The binder covers a patch of bacterial ferredoxin where two helices and their adjoining loops present a mix of charged, polar and hydrophobic side chains. It is a nanobody, whose three variable loops are called CDR1, CDR2 and CDR3.

Target: MTEPIYQKHVFICVNVREGKISCKGMELVEEMKRILNEKGIGKEIRVNKSGCLGQCALGPMIVVYPEGIWYSKVSIKDIEVIVNEHLIGGHPVERLRIR

Starting binder: DVQLVESGGGLVQAGGSLRVSCAASGRTSIVNVMGWFRQAPGKEREFVAAIIVSSGTTYYADSVKGRFTISRDSAKNTVYLQMNSLKPEDTAVYYCAAAKFLNRIPKGPPSEYDYWGQGTQVTVSS

Predicted structure:
């Protein structure tokens, strides 16, 4: 039996460095996982913890593949919008998008 | 494991209105997108409208904007398509469709949708 292939991958920067600016995305990871599981698509859409994505000053950062969409300054309340509009509806959230 | 049943099709005069509905049953918790496609004789199945279940965000084909309205009754897992100002060109079999999620945009091809109803005929006479 072949394992399901993930249809989308979400990478959320959780970089935390003592004494330095960090993305602090762990709450975003947990909230997104909660919502995806609630909607029954946690097997199809993978939420990944990521180290530095190179843009921590613009954090919290989220990147979605395969589209390659980069979101910056993401707040916890933006997570449900990203899930509904982008991950489910296929339409990137343009106000948060930097790429 | 998801079943979609359309109802409400029929014959209507040009300029008239008709409301079709689609009831979802089975594993409805994984239904996050619901929508309508239509297929006229001799044509390919085309997108009409879609709604994102949790947010209520709606999308329409350009040919039906301003005339058709998609809505949802969350308590009944049912979506509706209110079709106003109907034209003979709207004559088609209307199919309910559902998806767990879309890979691209809601106006995507039929291949983006996982579950389908049997269709309901809408005929608009002049």

All structures here are computer models, and the binding outcomes are predicted from them rather than measured. Residues are numbered sequentially along each chain, not by an antibody scheme. Every substitution is in the binder, and each variant is compared with the running best, initially the starting design.

## Variant 1

Do S55R and N103D cost us anything in predicted binding?

Yes, a great deal, and the variant has no reliable pose. Ser55 in CDR2 rests against the target's Asn84, while Asn103 in CDR3 grazes the target's Gln7, Lys8 and Glu67. Arginine may be too bulky, or aspartate may be repelled by Glu67. The starting design stays.

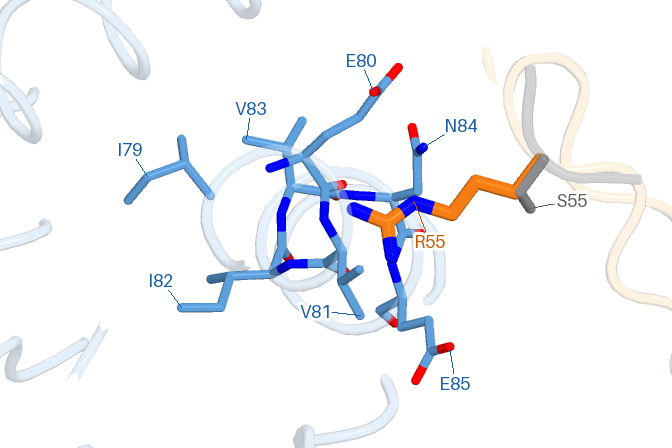
S55R overlaid on the earlier pose near target Asn84 and Glu85, with the old side chain gray, the new one orange and target residues blue. Dashes in these pictures mark polar contacts in a single prediction; the text follows the consensus of the predictions, so the two can differ.

## Variant 2

Is the I30F, F101Y variant expected to bind the target worse?

Yes, far worse, with no dependable placement. Ile30 in CDR1 only brushes the target's Lys39 and Gly40, but Phe101 in CDR3 nestles against the target's Gln7, Ile41, Glu44, Ile45 and Ile88. Tyrosine's hydroxyl may be costly to bury among isoleucines, though the bulkier residue at 30 could also matter. Neither is kept.

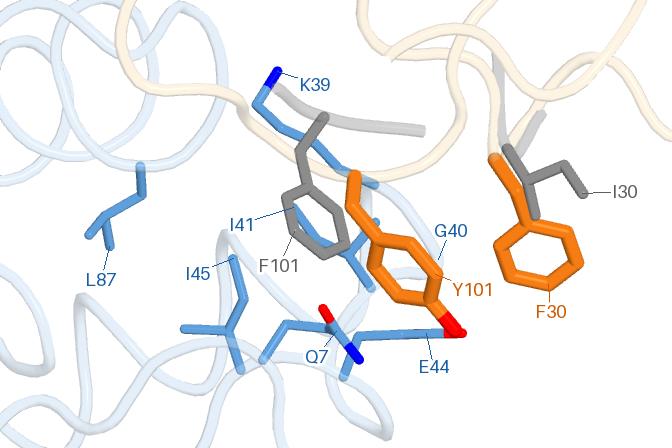
F101Y and I30F overlaid on the earlier pose near target Lys39, Ile41 and Glu44.

## Variant 3

How is the computed thermodynamic favourability of binding affected by Y59H and K100R?

It drops steeply, and the binder's position becomes uncertain. Tyr59 in CDR2 skims the target's His91, and Lys100 in CDR3 forms a salt bridge with the target's Glu44. Arginine preserves the charge and histidine is still a ring, so these contacts offer no clear explanation. Both are dropped.

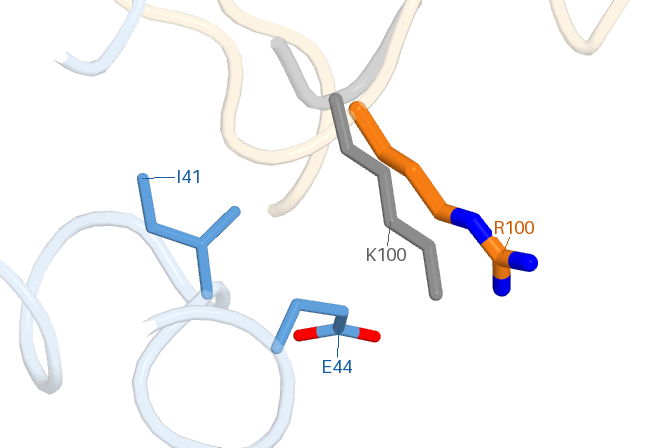
K100R overlaid on the earlier pose beside target Ile41 and Glu44.

## Variant 4

How would predicted binding shift if the binder took on N32S and Y59E?

It would likely weaken greatly, and no trustworthy pose emerges. Asn32 in CDR1 hydrogen-bonds to the backbone of the target's Lys39 and leans on the target's Ile88. Serine may be too short to do both, while glutamate removes the ring at 59. The running best is unchanged.

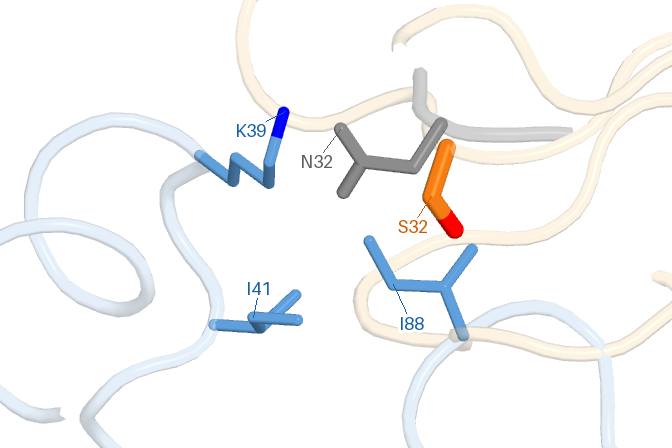
N32S overlaid on the earlier pose near target Lys39, Ile41 and Ile88.

## Variant 5

Do N32R and N103D undermine what the running best is modelled to do well?

Yes, severely, leaving the complex poorly defined. Arginine can donate hydrogen bonds, but probably overshoots the space Asn32 occupies by the target's Lys39 and Ile88. Aspartate again adds charge at 103, so either could be responsible. The pair is discarded.

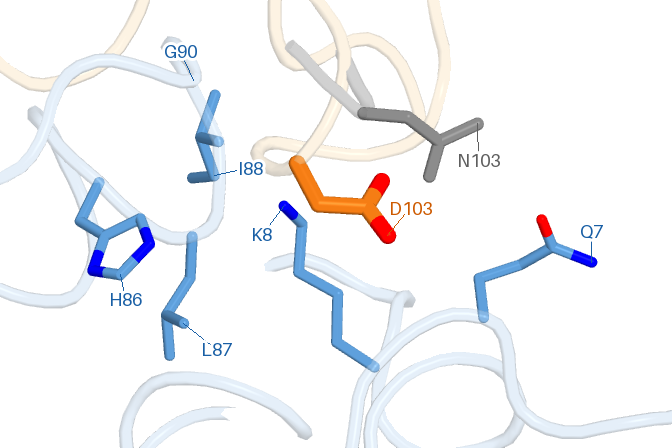
N103D overlaid on the earlier pose near target Gln7 and Lys8.

## Variant 6

Is there a predicted binding cost to S29G and F101D?

Yes, a large one, with no convincing pose. Ser29 in CDR1 has only a glancing contact with the target's Lys39, though glycine could loosen the loop. The likelier problem is trading the ring of Phe101 for a negative charge beside the target's isoleucines and Glu44. Neither carries forward.

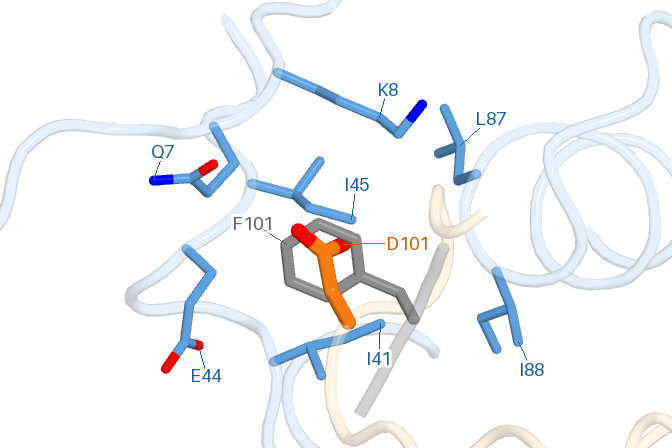
F101D overlaid on the earlier pose near target Ile41, Glu44, Ile45 and Ile88.

## Variant 7

Will the N32D, N103Q variant bind worse, according to the model?

Yes, much worse, and its placement is unresolved. Aspartate matches the shape of Asn32 but lacks its amide hydrogens, so it probably cannot keep the bond to the target's Lys39 backbone. Glutamine also lengthens the side chain at 103. The starting design remains.

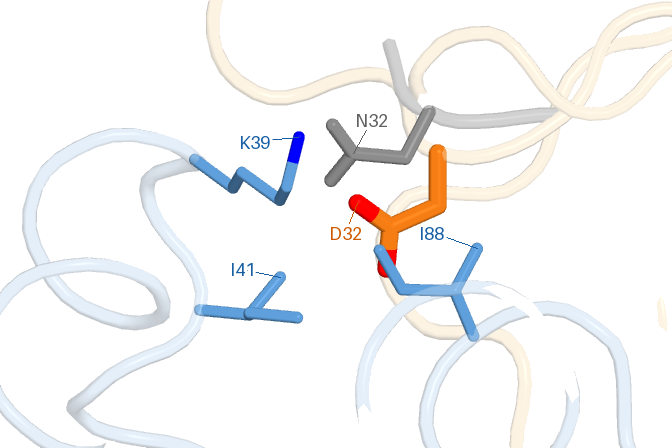
N32D overlaid on the earlier pose beside target Lys39 and Ile88.

## Variant 8

What do N32F and S54D do to the predicted favourability of binding?

It goes far down, and the pose cannot be trusted. Phenylalanine cannot make Asn32's side-chain hydrogen bond. Ser54 in CDR2 hydrogen-bonds to the target's Lys39 and Asn84, and although aspartate might pair with that lysine, it is larger and costlier to strip of water. Both are set aside.

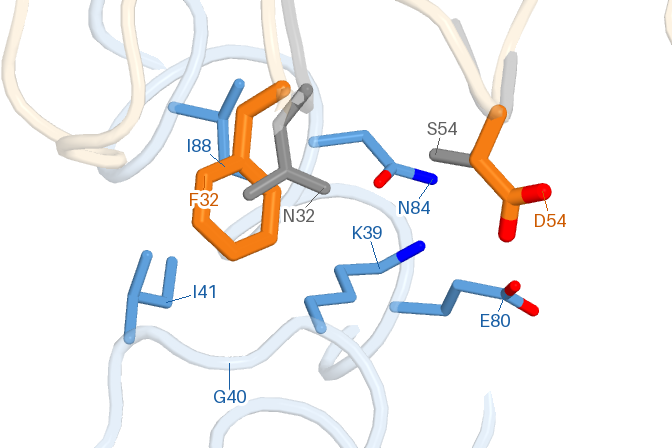
N32F and S54D overlaid on the earlier pose near target Lys39, Asn84 and Ile88.

## Variant 9

Which way would modelled binding move with S54E and N103E?

It would probably weaken sharply, with no settled pose. Glutamate may be too long for Ser54's place by the target's Lys39 and Asn84. At 103, any attraction to the target's Lys8 could be offset by its Glu67. Neither substitution stays.

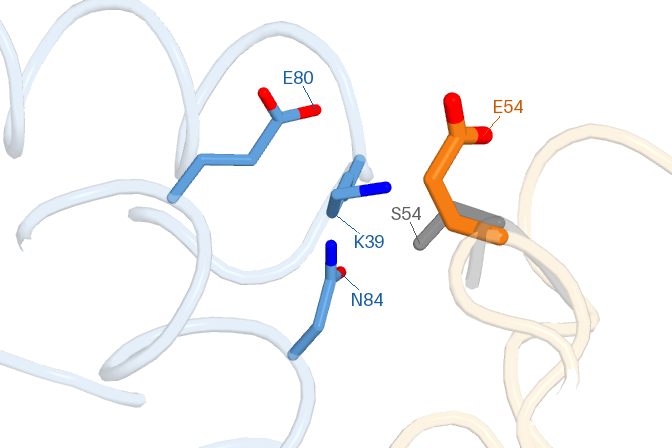
S54E near target Lys39, Glu80 and Asn84.

## Variant 10

Do S55P and F101T erode the running best's predicted hold on the target?

Yes, heavily, and the model cannot place the variant securely. Proline may distort CDR2 where Ser55 meets the target's Asn84. Threonine is probably too small to cover the hydrophobic surface that Phe101 does. The running best stands.

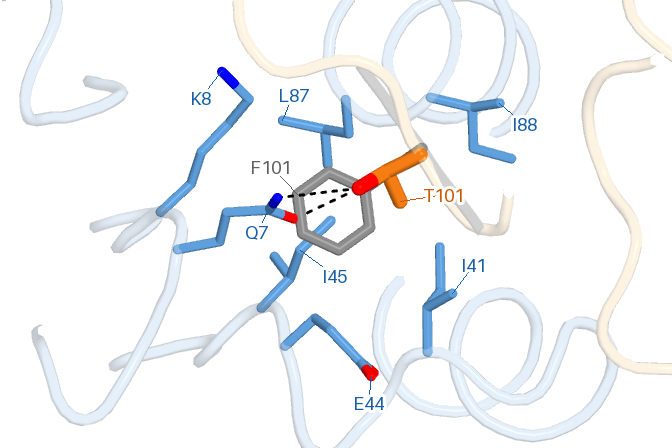
F101T near target Gln7, Ile41, Ile45 and Ile88.

## Variant 11

Do S55Y and L102R cost us any computed binding?

Yes, much is lost, along with any dependable pose. Tyrosine may crowd the target's Asn84. Leu102 in CDR3 makes a backbone-to-backbone hydrogen bond with the target's Ile88, which arginine could keep in principle, so any harm there is presumably indirect. Both are rejected.

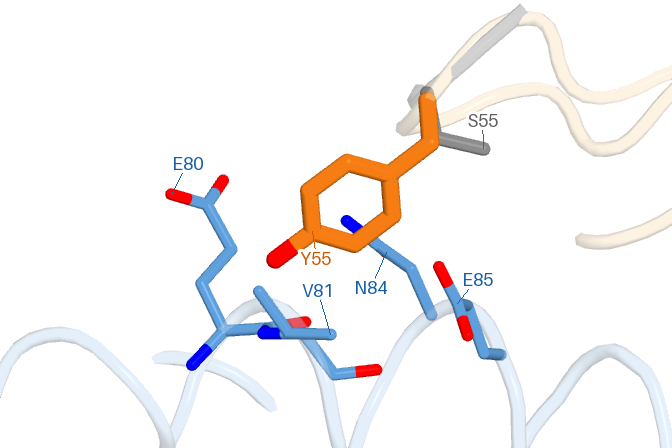
S55Y overlaid on the earlier pose near target Val81, Asn84 and Glu85.

## Variant 12

Is the R104P, P106L variant predicted to bind worse?

Yes, far worse, and its pose is unreliable. In CDR3, Arg104 grazes the target's Gly89 and Gly90, and Pro106 lies against Gly89. Adding one proline and removing another may reshape the loop that also carries Phe101 and Leu102. Neither is retained.

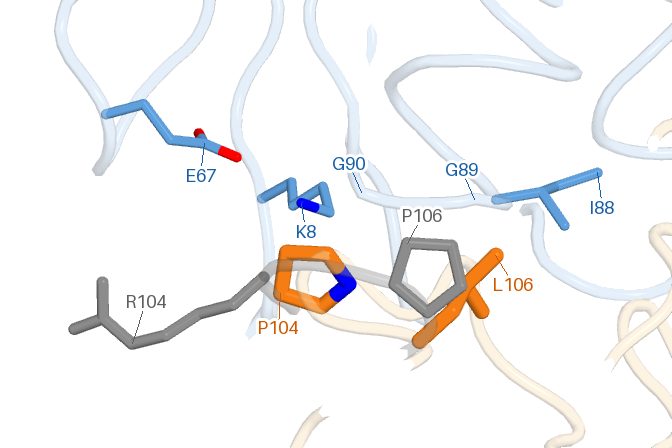
R104P and P106L overlaid on the earlier pose near target Gly89 and Gly90.

## Variant 13

How does the computed favourability of binding respond to S54G and R104N?

It goes up greatly. Yet Gly54 gives up serine's hydrogen bonds and only brushes the target's Lys39 and Asn84, while Asn104 skims the target's Gly89 and Gly90 just as arginine does. The binder's Ile52 also loses its packing on the target's Ile88.

These changes do not explain the gain. Glycine may let CDR2 settle more comfortably, or shedding arginine may help CDR3. Both substitutions join the running best.

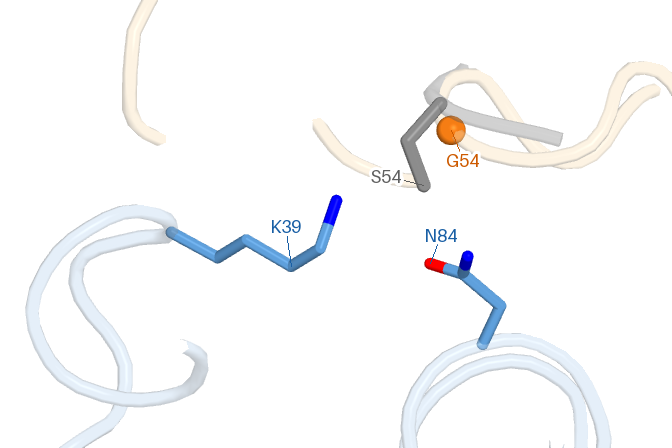
S54G beside target Lys39 and Asn84.

## Variant 14

How would predicted binding change if the binder took on N32V and V33F?

It would likely weaken a great deal, with no credible pose. Asn32 now packs against the target's Lys39 and Ile88 while bonding to the Lys39 backbone, a bond valine's side chain cannot make. Val33 in CDR1 scarcely reaches the target's Ile88, and phenylalanine may crowd its neighbours. Variant 13 stays.

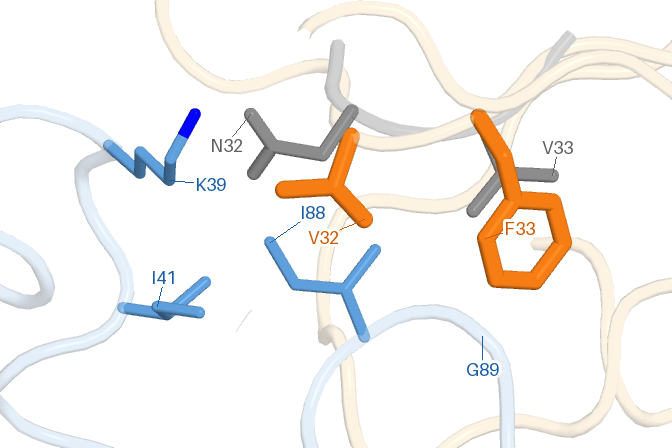
N32V and V33F overlaid on the earlier pose near target Lys39 and Ile88.

## Variant 15

Do N32L and F101Q undercut the running best's modelled binding?

Yes, badly, and the placement is doubtful. Leucine is close to Asn32 in size but lacks its polar tip. Glutamine removes the ring of Phe101, which now lies against the target's Gln7, Lys8, Ile41, Glu44 and Ile88. Either loss could suffice, and neither substitution is kept.

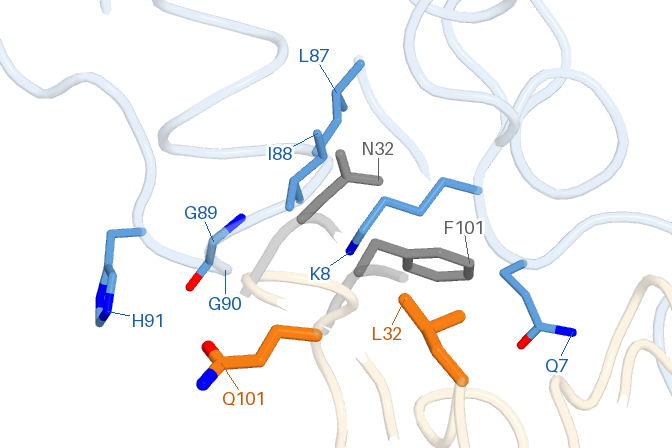
F101Q and N32L with target Gln7, Lys8, Leu87 and Ile88.

## Variant 16

Is any predicted binding sacrificed with K100V and F101I?

Yes, a large amount, and no firm pose remains. Valine cannot form Lys100's salt bridge to the target's Glu44. Isoleucine keeps 101 hydrophobic, but its branched shape may fit less well than a flat ring. The running best is unchanged.

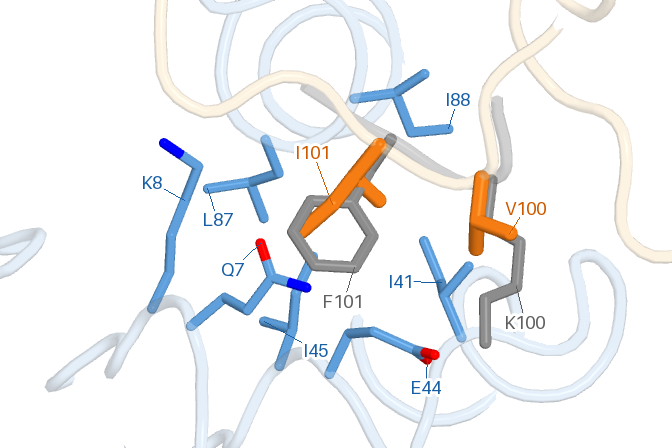
F101I and K100V near target Ile41, Glu44 and Ile88.

## Variant 17

Should we expect the G54V, N103Y variant to bind worse?

Yes, much worse, with an uncertain pose. Both add bulk at light contacts: Gly54 by the target's Lys39 and Asn84, and Asn103 by its Gln7, Lys8 and Glu67. A light contact may not mean spare room, and valine also restricts the backbone. Both are dropped.

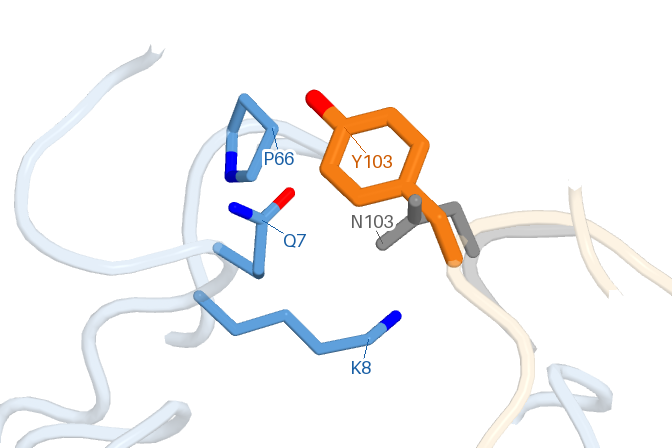
N103Y near target Gln7, Lys8 and Pro66.

## Variant 18

How do Y59F and P106E affect the predicted favourability of binding?

It goes up. Phe59 keeps the packing that Tyr59 has on the target's His91 in the running best. Glu106 also settles against that histidine, whereas proline only grazes the target's Gly89.

Elsewhere, the binder's Ile52 gains packing on the target's Glu85, and its Ile105 trades contact with His91 for a backbone-to-backbone hydrogen bond with Gly89. Phe101 loses its packing on the target's Lys8, and Leu102 loses a backbone hydrogen bond to it. CDR3 may be seating itself better, though neither substitution can be credited alone. Both are kept.

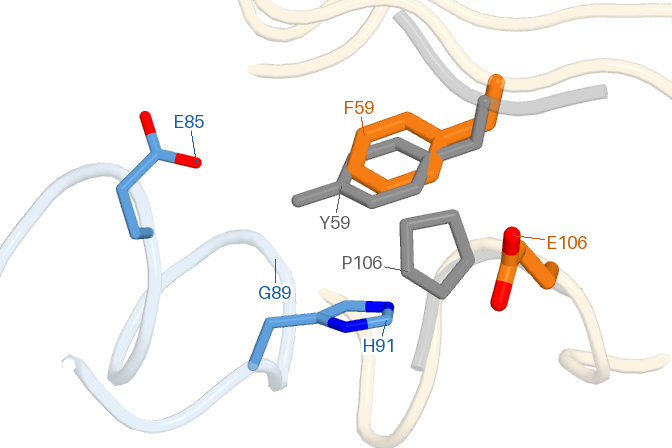
Y59F and P106E near target Glu85, Gly89 and His91.

## What this target wants

The best design overall is variant 18, carrying S54G, Y59F, R104N and P106E. It is predicted to bind far better than the start, although its modelled interface is only moderately confident.

Final binder: DVQLVESGGGLVQAGGSLRVSCAASGRTSIVNVMGWFRQAPGKEREFVAAIIVGSGTTFYADSVKGRFTISRDSAKNTVYLQMNSLKPEDTAVYYCAAAKFLNNIEKGPPSEYDYWGQGTQVTVSS

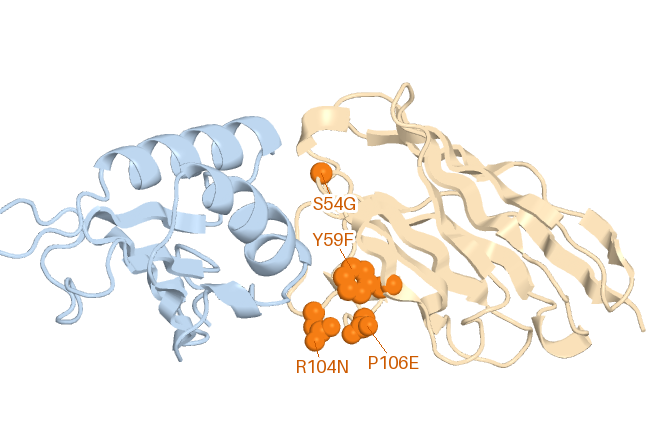
The whole final complex, with the target pale blue, the binder pale orange and side chains that differ from the start as orange spheres.

Because substitutions always come in pairs, preferences at single positions are inferences. The predictions favor keeping the binder's core contacts: an amide at 32 for the target's Lys39 backbone, lysine at 100 for its Glu44, and phenylalanine at 101 against its Gln7, Glu44 and Ile88. Every variant altering one of these fares far worse, even with similar side chains.

They also favor a CDR3 shape that lets Leu102 and Ile105 bond to the backbone of the target's Ile88 and Gly89, with asparagine at 103 and 104. In CDR2, the favored design has glycine at 54, while Ile52 packs on the target's Asn84 and Glu85, and the small hydroxyl side chains of Ser55 and Thr57 hydrogen-bond to Glu85. The binder's Phe59 and Glu106 both meet the target's His91.

The predictions discourage added bulk or charge at binder positions 54, 55 and 103, and new prolines at 55 or 104. The gains come from changes around the edge of the interface that leave its core side chains in place.